Substitutions in a minibinder directed at a DUF1840 family protein

The target was a DUF1840 family protein from Burkholderiaceae, with the sequence: MMITFQSTASPDVVMLRDLAQYLLGLIGKRLGERGVISHDELVHAIDRLEAAITEDAAAETTLEALHCSTNNQRESRNRLSQRAWPFLDMMRAARDSDADIIWGL

The starting design was a minibinder of 73 residues: TPFVEFLRKVKKMMKKAVEQGRSPLRTYRRYRRNVKENFGKLSPEEKAEVKELVKEMKEVMREWRALEAAANN

Modelled complex:
């Protein structure tokens, strides 16, 4: 099942339900049938998502230094930064335009 | 009700888009579809509120069209 996020400041962002639930969880929100990330929440929400991406990258760097399990390109493709980037871009555009993000419309 | 509250937020989003010179059209099209899909499930009180919101959203769209017309002159 796909979830469509909308903002007047950017094109739609479409993702699988599981990714949407995960990303919203990182910013302290639950995926419901419908919802809103208010423009006044966006600064904090962006900070939380950026922190999660940084934390994920730091864990990856540690594993690479150990030369254990994360040197292949498939794992790089699945990094949180790559999966979250369209949503993060949407949040930044909405924050810059003082716009909301909605889903379930 | 949660659905009516959500539609009020959509109206605010469209109004802000117009104030900022951004088109509310994509949001309006999805809102119309969403209302159509959900209208039959609504209580009589919710139906009345949604009908009023539809009128208000049409007014926002008229404002946008007026701004577009002025920009083309």
């Amino acid at each position: 099942m796909m979830i469509t996020f909308q903002s007047t400041a950017s094109p739609d962002v479409v993702m699988l339900r599981d990714l949407a639930q995960y990303l919203l969880g990182l910013i302290g929100k639950r995926l419901g049938e419908r919802g809103v990330i208010s423009h006044d929440e966006l600064v904090h929400a962006i900070d939380r998502l950026e922190a999660a991406i940084t934390e994920d990258a730091a864990a990856e760097t540690t594993l690479e230094a150990l030369h254990c399990s994360t040197n292949n390109q498939r794992e790089s493709r699945n990094r949180l930064s790559q999966r979250a980037w369209p949503f993060l871009d949407m949040m930044r555009a909405a924050r810059d335009s003082d716009a909301d993000i909605i889903w379930g419309l | 009700t949660p659905f009516v509250e959500f539609l009020r937020k959509v109206k605010k989003m469209m109004k802000k888009a117009v104030e900022q010179g951004r088109s509310p059209l994509r949001t309006y099209r999805r809102y119309r579809r969403n209302v159509k899909e959900n209208f039959g499930k609504l209580s009589p009180e919710e139906k009345a509120e949604v009908k009023e919101l539809v009128k208000e959203m049409k007014e926002v769209m008229r404002e946008w069209r007026a701004l577009e017309a002025a920009a083309n002159n």

All structures and effects on binding described here were computed by a structure prediction model, and none was measured in the laboratory.

The first variant carried N38E in helix 2 of the binder, where the asparagine only grazed target R34. Predicted affinity fell sharply relative to the starting design. The variant could not be placed reliably on the target, so there were no contacts to explain the loss.

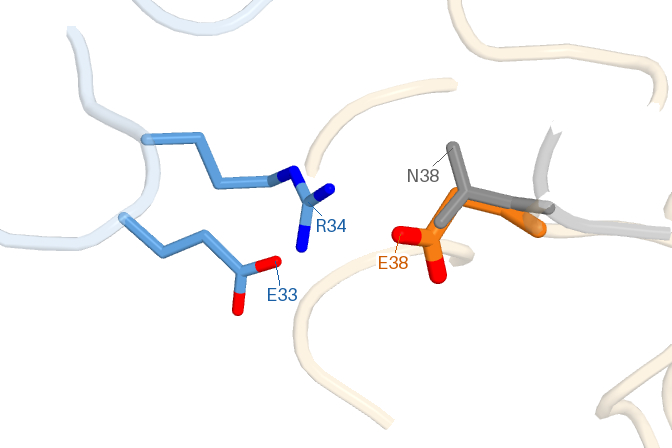
N38E overlaid on the earlier design's pose near target E33 and R34, with the old side chain gray, the new one orange and target residues blue. In every panel, a dashed line is a polar contact in that particular model; the text goes by what most predictions agree on, which may be fewer bonds.

The next variant combined M13F in helix 1 with K55E in helix 3. M13 lay against target S7, T8 and I102, whereas K55 had no consistent contact with the target. The modelled interaction became weaker, and the binding mode was uncertain. A rigid ring may have fitted poorly in place of the flexible methionine, although the two substitutions were not separated.

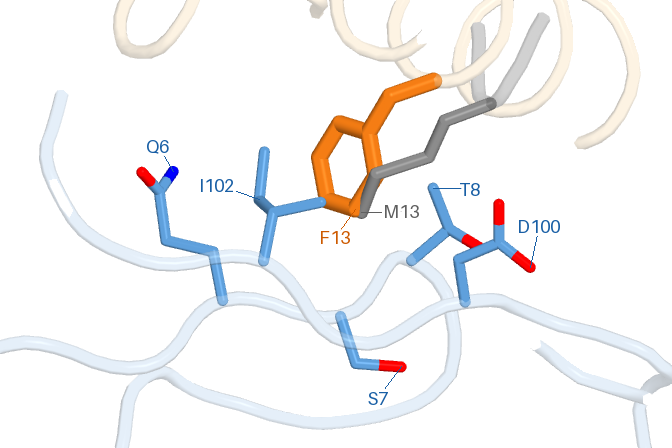
M13F with target Q6, S7, T8, D100 and I102.

F6Q replaced a helix 1 phenylalanine that rested on target R34, G35, V36, I102, G104 and L105. The predicted effect was strongly negative. No dependable complex emerged, plausibly because a polar amide could not cover this largely nonpolar patch as the ring had.

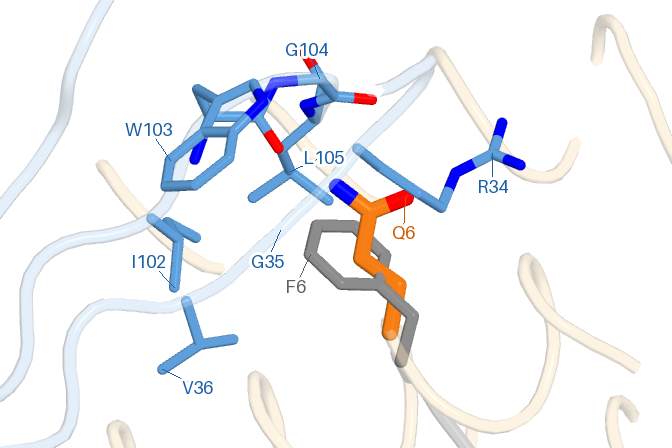
F6Q overlaid on the earlier design's pose, with target R34 to V36 and I102 to L105.

F6R put a long, positively charged side chain in place of the same ring. Predicted affinity decreased steeply, again without a well-defined complex. Burying a charge is costly, and the nearby target R34 may have added repulsion.

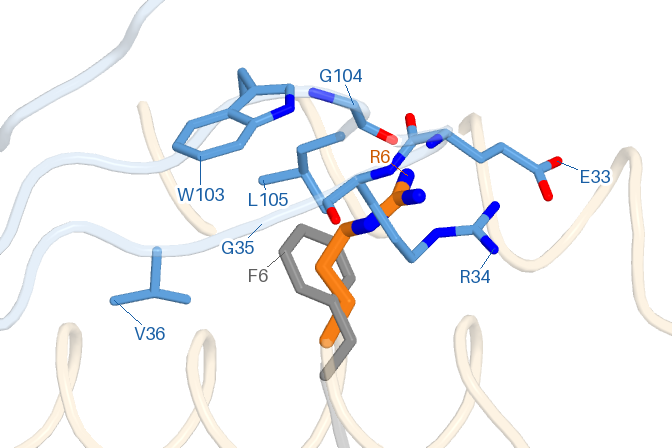
F6R overlaid on the earlier design's pose, with target E33 to V36 and W103 to L105.

One turn further along helix 1, V10M lengthened a side chain that touched L105, the last residue of the target. It was predicted to be highly deleterious. The binder's position was unresolved, but since both side chains are nonpolar, size or shape seemed the likely difficulty.

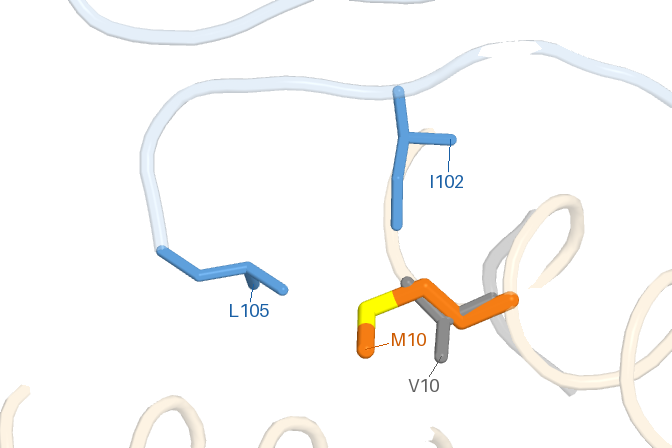
V10M with target I102 and L105.

F6H was then paired with R30V. Binder F6 covered the patch between target R34 and L105, while R30, in helix 2, contacted target Q6 and L105 and formed a salt bridge with D12. The modelled interaction became much weaker, with no trustworthy placement of the binder. The more polar ring, the removal of the arginine or both could have been responsible.

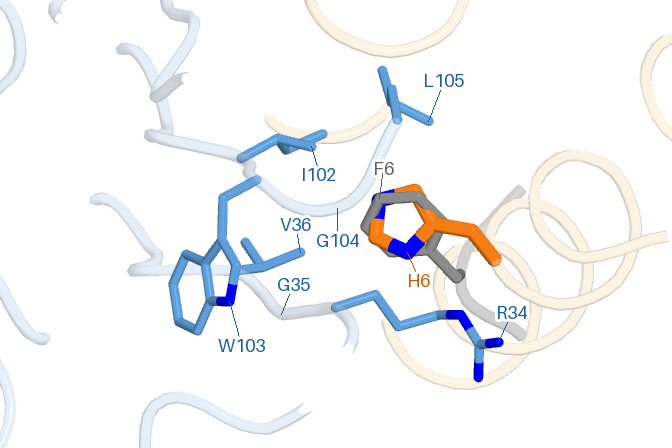
F6H with target R34 to V36 and I102 to L105.

K9A shortened a helix 1 lysine that leaned on V36, in a strand of the target. Predicted affinity rose, and this variant became the running best. The alanine kept the V36 contact, binder K12 gained packing and a salt bridge with target D100, and binder M13 reached target Q6. Meanwhile, binder K16 lost its hydrogen bond to target H39 and its salt bridge with D98, and binder A17 drew away from target T8. A methyl group apparently sufficed against the valine and may have let the helix settle differently.

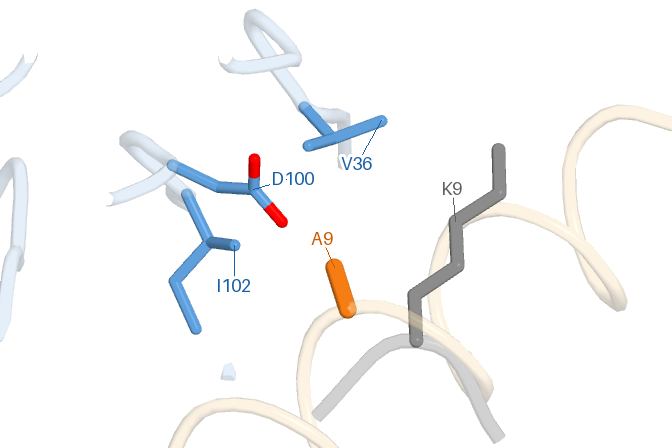
K9A with target V36, D100 and I102.

With K9A retained, F6W enlarged the ring that now contacted target R34, G35, I102 and L105. The substitution was predicted to be neutral and was not kept. Tryptophan gave up I102 but donated a hydrogen bond to the backbone of target W103, and binder T27 met target L105. The patch seemed to accept either large aromatic residue.

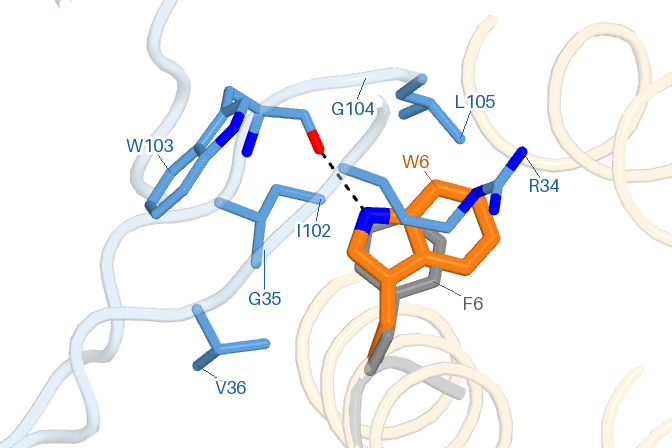
F6W with target R34 to V36 and I102 to L105.

M13V introduced a short, branched side chain where methionine spanned target Q6, T8 and I102. There was a large fall in predicted affinity, and the complex was no longer modelled with confidence. Valine probably lacked the reach for this site, and it is also less favorable in a helix.

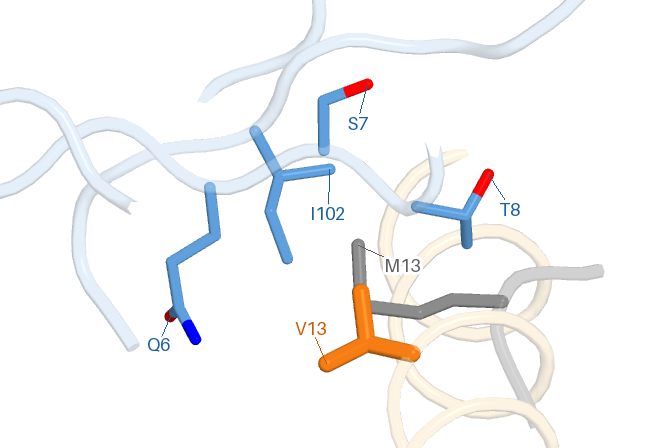
M13V with target Q6, S7, T8 and I102.

N38E was next made in the K9A background, where the asparagine still only brushed target R34. Predicted affinity increased, making this the running best. The glutamate lay against R34 and formed a salt bridge with it, as binder E37 now also did. Binder T27 gained contact with target L105, while binder R33 came near the like charge of target R34. Charge pairing was the likely benefit. Since the same substitution had fared badly in the starting design, its value depended on K9A, perhaps through the way the binder was seated.

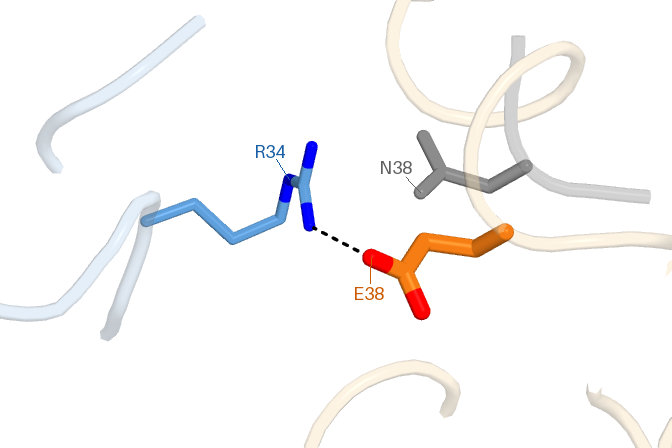
N38E with target R34.

F6M and E37G were applied together. Binder F6 touched target R34, G35, I102 and L105, and E37, in helix 2, paired with target R34 while lying near the similarly charged E33. The predicted effect was strongly negative. Methionine retained only R34 and L105, and glycine made no lasting contact. Binder K12 lost interactions with target D98 and D100, although binder R30 gained others with Q6 and D12. Reduced packing, the missing salt bridges and a helix loosened by glycine could each have contributed.

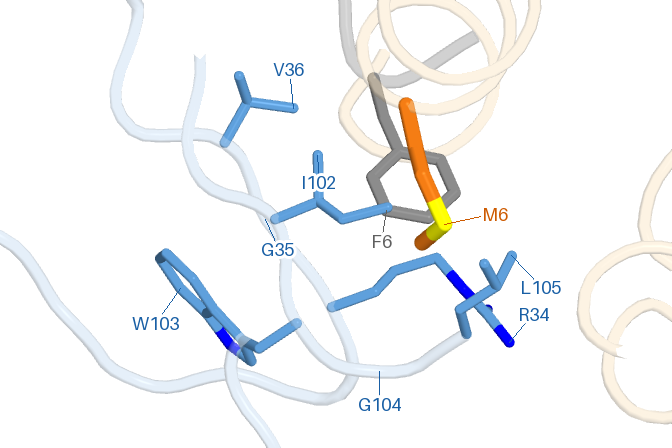
F6M with target R34 to V36 and I102 to L105.

Another variant joined F3E, early in helix 1, with R22K, in the following loop. F3 rested against target R34, and R22 had only marginal contact with target T8. Predicted affinity fell greatly. Neither new residue engaged the target, and R34 also lost its salt bridge with binder E37, its packing with E38 and its proximity to R33. The phenylalanine may have held the target arginine in position, but its role was not isolated.

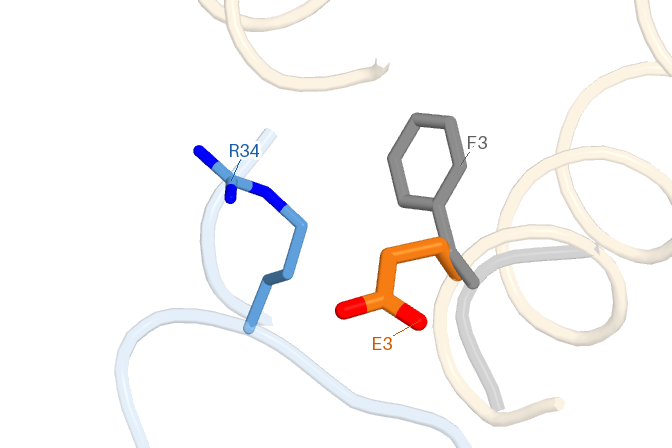
F3E with target R34.

K16Q and A17M altered adjacent residues late in helix 1. K16 contacted target T8 and A99 and hydrogen-bonded to the backbone of S97, while A17 scarcely reached T8. The modelled interaction grew stronger, and both substitutions entered the running best. Q16 packed against target T8 and formed hydrogen bonds with it and with the D98 backbone, whereas M17 stayed peripheral. Binder R33 also moved away from target R34. A neutral amide may have suited these polar loops, though neither substitution could be credited alone.

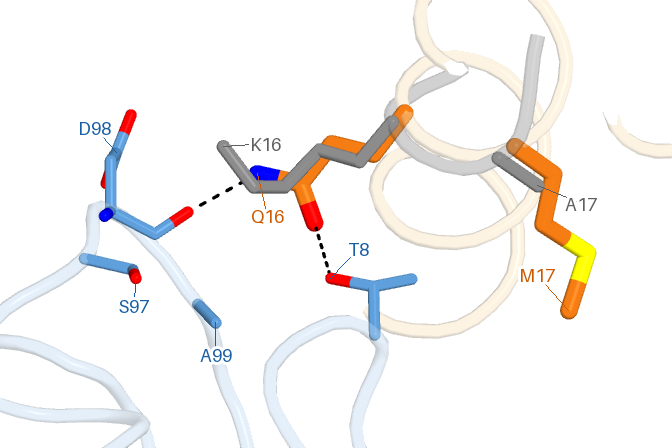
K16Q and A17M with target T8, S97, D98 and A99.

K12I replaced a helix 1 lysine that lay against target D98 and D100 and formed salt bridges with both. Predicted affinity decreased. Isoleucine did not engage the target, binder M13 lost contact with target T8, and binder Q16 lost its bond to the D98 backbone, although binder F6 regained target V36. This acidic loop appeared to favor a positively charged partner.

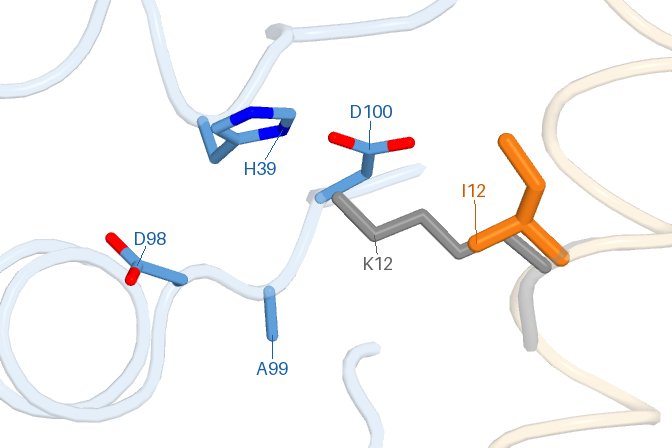
K12I with target H39, D98, A99 and D100.

M13L exchanged the methionine, by then touching target Q6, S7, T8 and I102, for a branched residue of similar size. The change was predicted to be deleterious. Leucine kept all of these contacts except Q6. Together with the valine and phenylalanine variants, this suggested that the site preferred a long, flexible, unbranched chain.

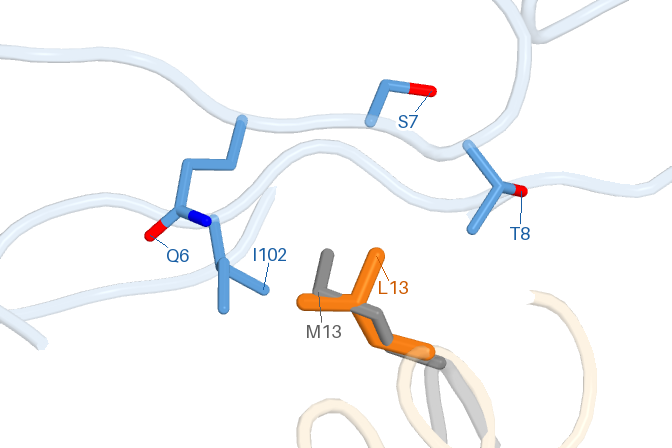
M13L with target Q6, S7, T8 and I102.

K12R put arginine in place of the lysine that bridged target D98 and D100. Predicted affinity was essentially unchanged, and lysine was retained. The arginine kept the D100 salt bridge and traded D98 for contact with target H39, consistent with charge mattering more here than exact shape.

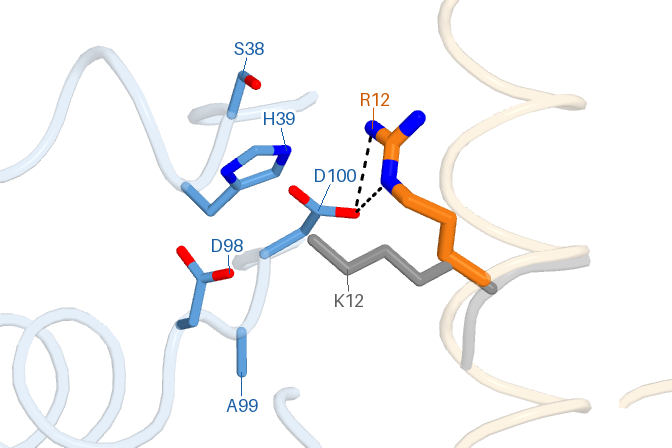
K12R with target S38, H39, D98, A99 and D100.

Y31M changed a helix 2 tyrosine that made only glancing contact with target L105. The predicted effect was positive, and the variant became the running best. Methionine was equally marginal to the interface, so the contacts did not explain the gain.

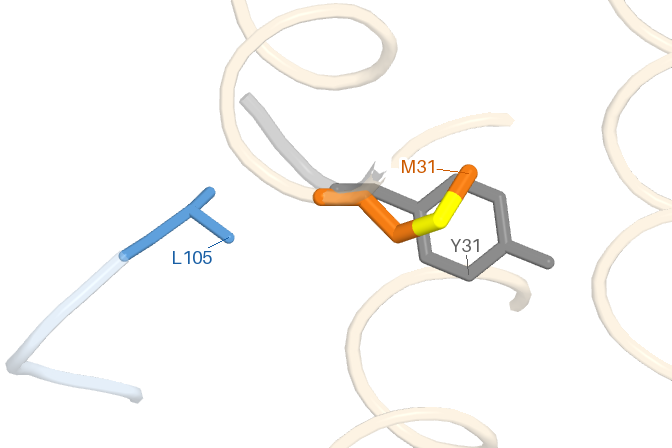
Y31M with target L105.

F39E placed a charge at a helix 2 position where phenylalanine had no regular contact with the target. The modelled interaction remained about as strong, and the substitution was not adopted. Binder F6 picked up target I102 and binder N34 packed against target R34, but the glutamate itself stayed outside the interface, which probably accounted for the tolerance.

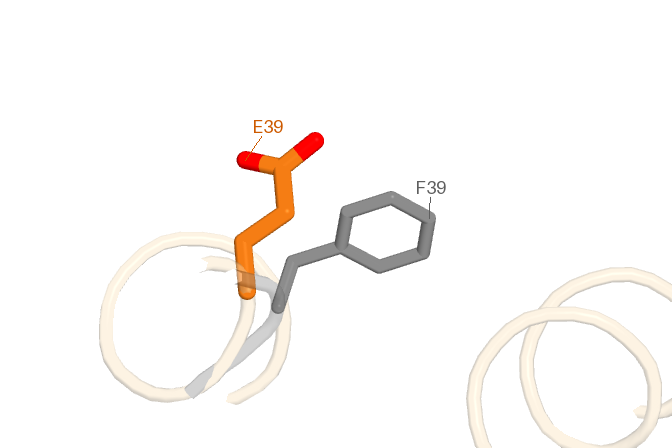
F39E, with no target residue near enough to be drawn.

The best design overall was the Y31M variant, which also carried K9A, K16Q, A17M and N38E. Its predicted affinity was far higher than that of the starting design, and its interface was modelled with confidence.

Its sequence was: TPFVEFLRAVKKMMKQMVEQGRSPLRTYRRMRRNVKEEFGKLSPEEKAEVKELVKEMKEVMREWRALEAAANN

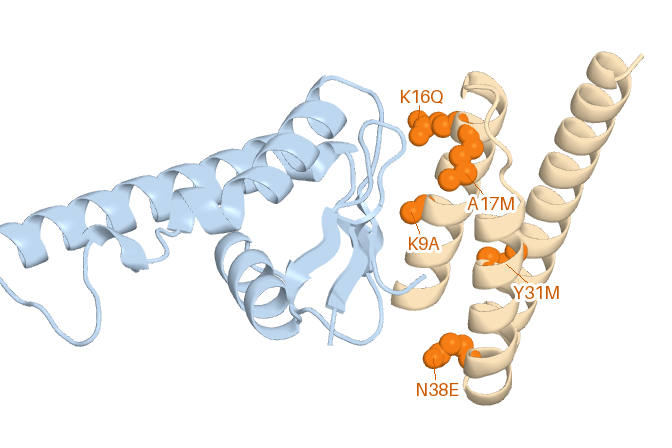
The whole final complex, with the target pale blue, the binder pale orange and the side chains that differ from the start as orange spheres.

Taken together, the predictions favored a binder with closely fitted nonpolar residues along helix 1. These were phenylalanine or tryptophan at position 6 against target R34, G35 and L105, a small alanine at 9 against V36, valine at 10 against L105, and methionine at 13 across Q6, S7, T8 and I102. Around them, the predictions favored lysine or arginine at binder position 12 facing the target's acidic D98 and D100 loop, and, once A9 was present, glutamate at 38 facing target R34. Binder F3 and E37 beside that arginine, Q16 beside target T8, M17 at the edge and R30 beside target L105 were supported only by paired substitutions, and the preference for M31 remained unexplained. The changes to avoid, according to the predictions, were polar or charged residues at binder position 6, a longer chain at 10, branched residues at 13 and loss of the positive charge at 12.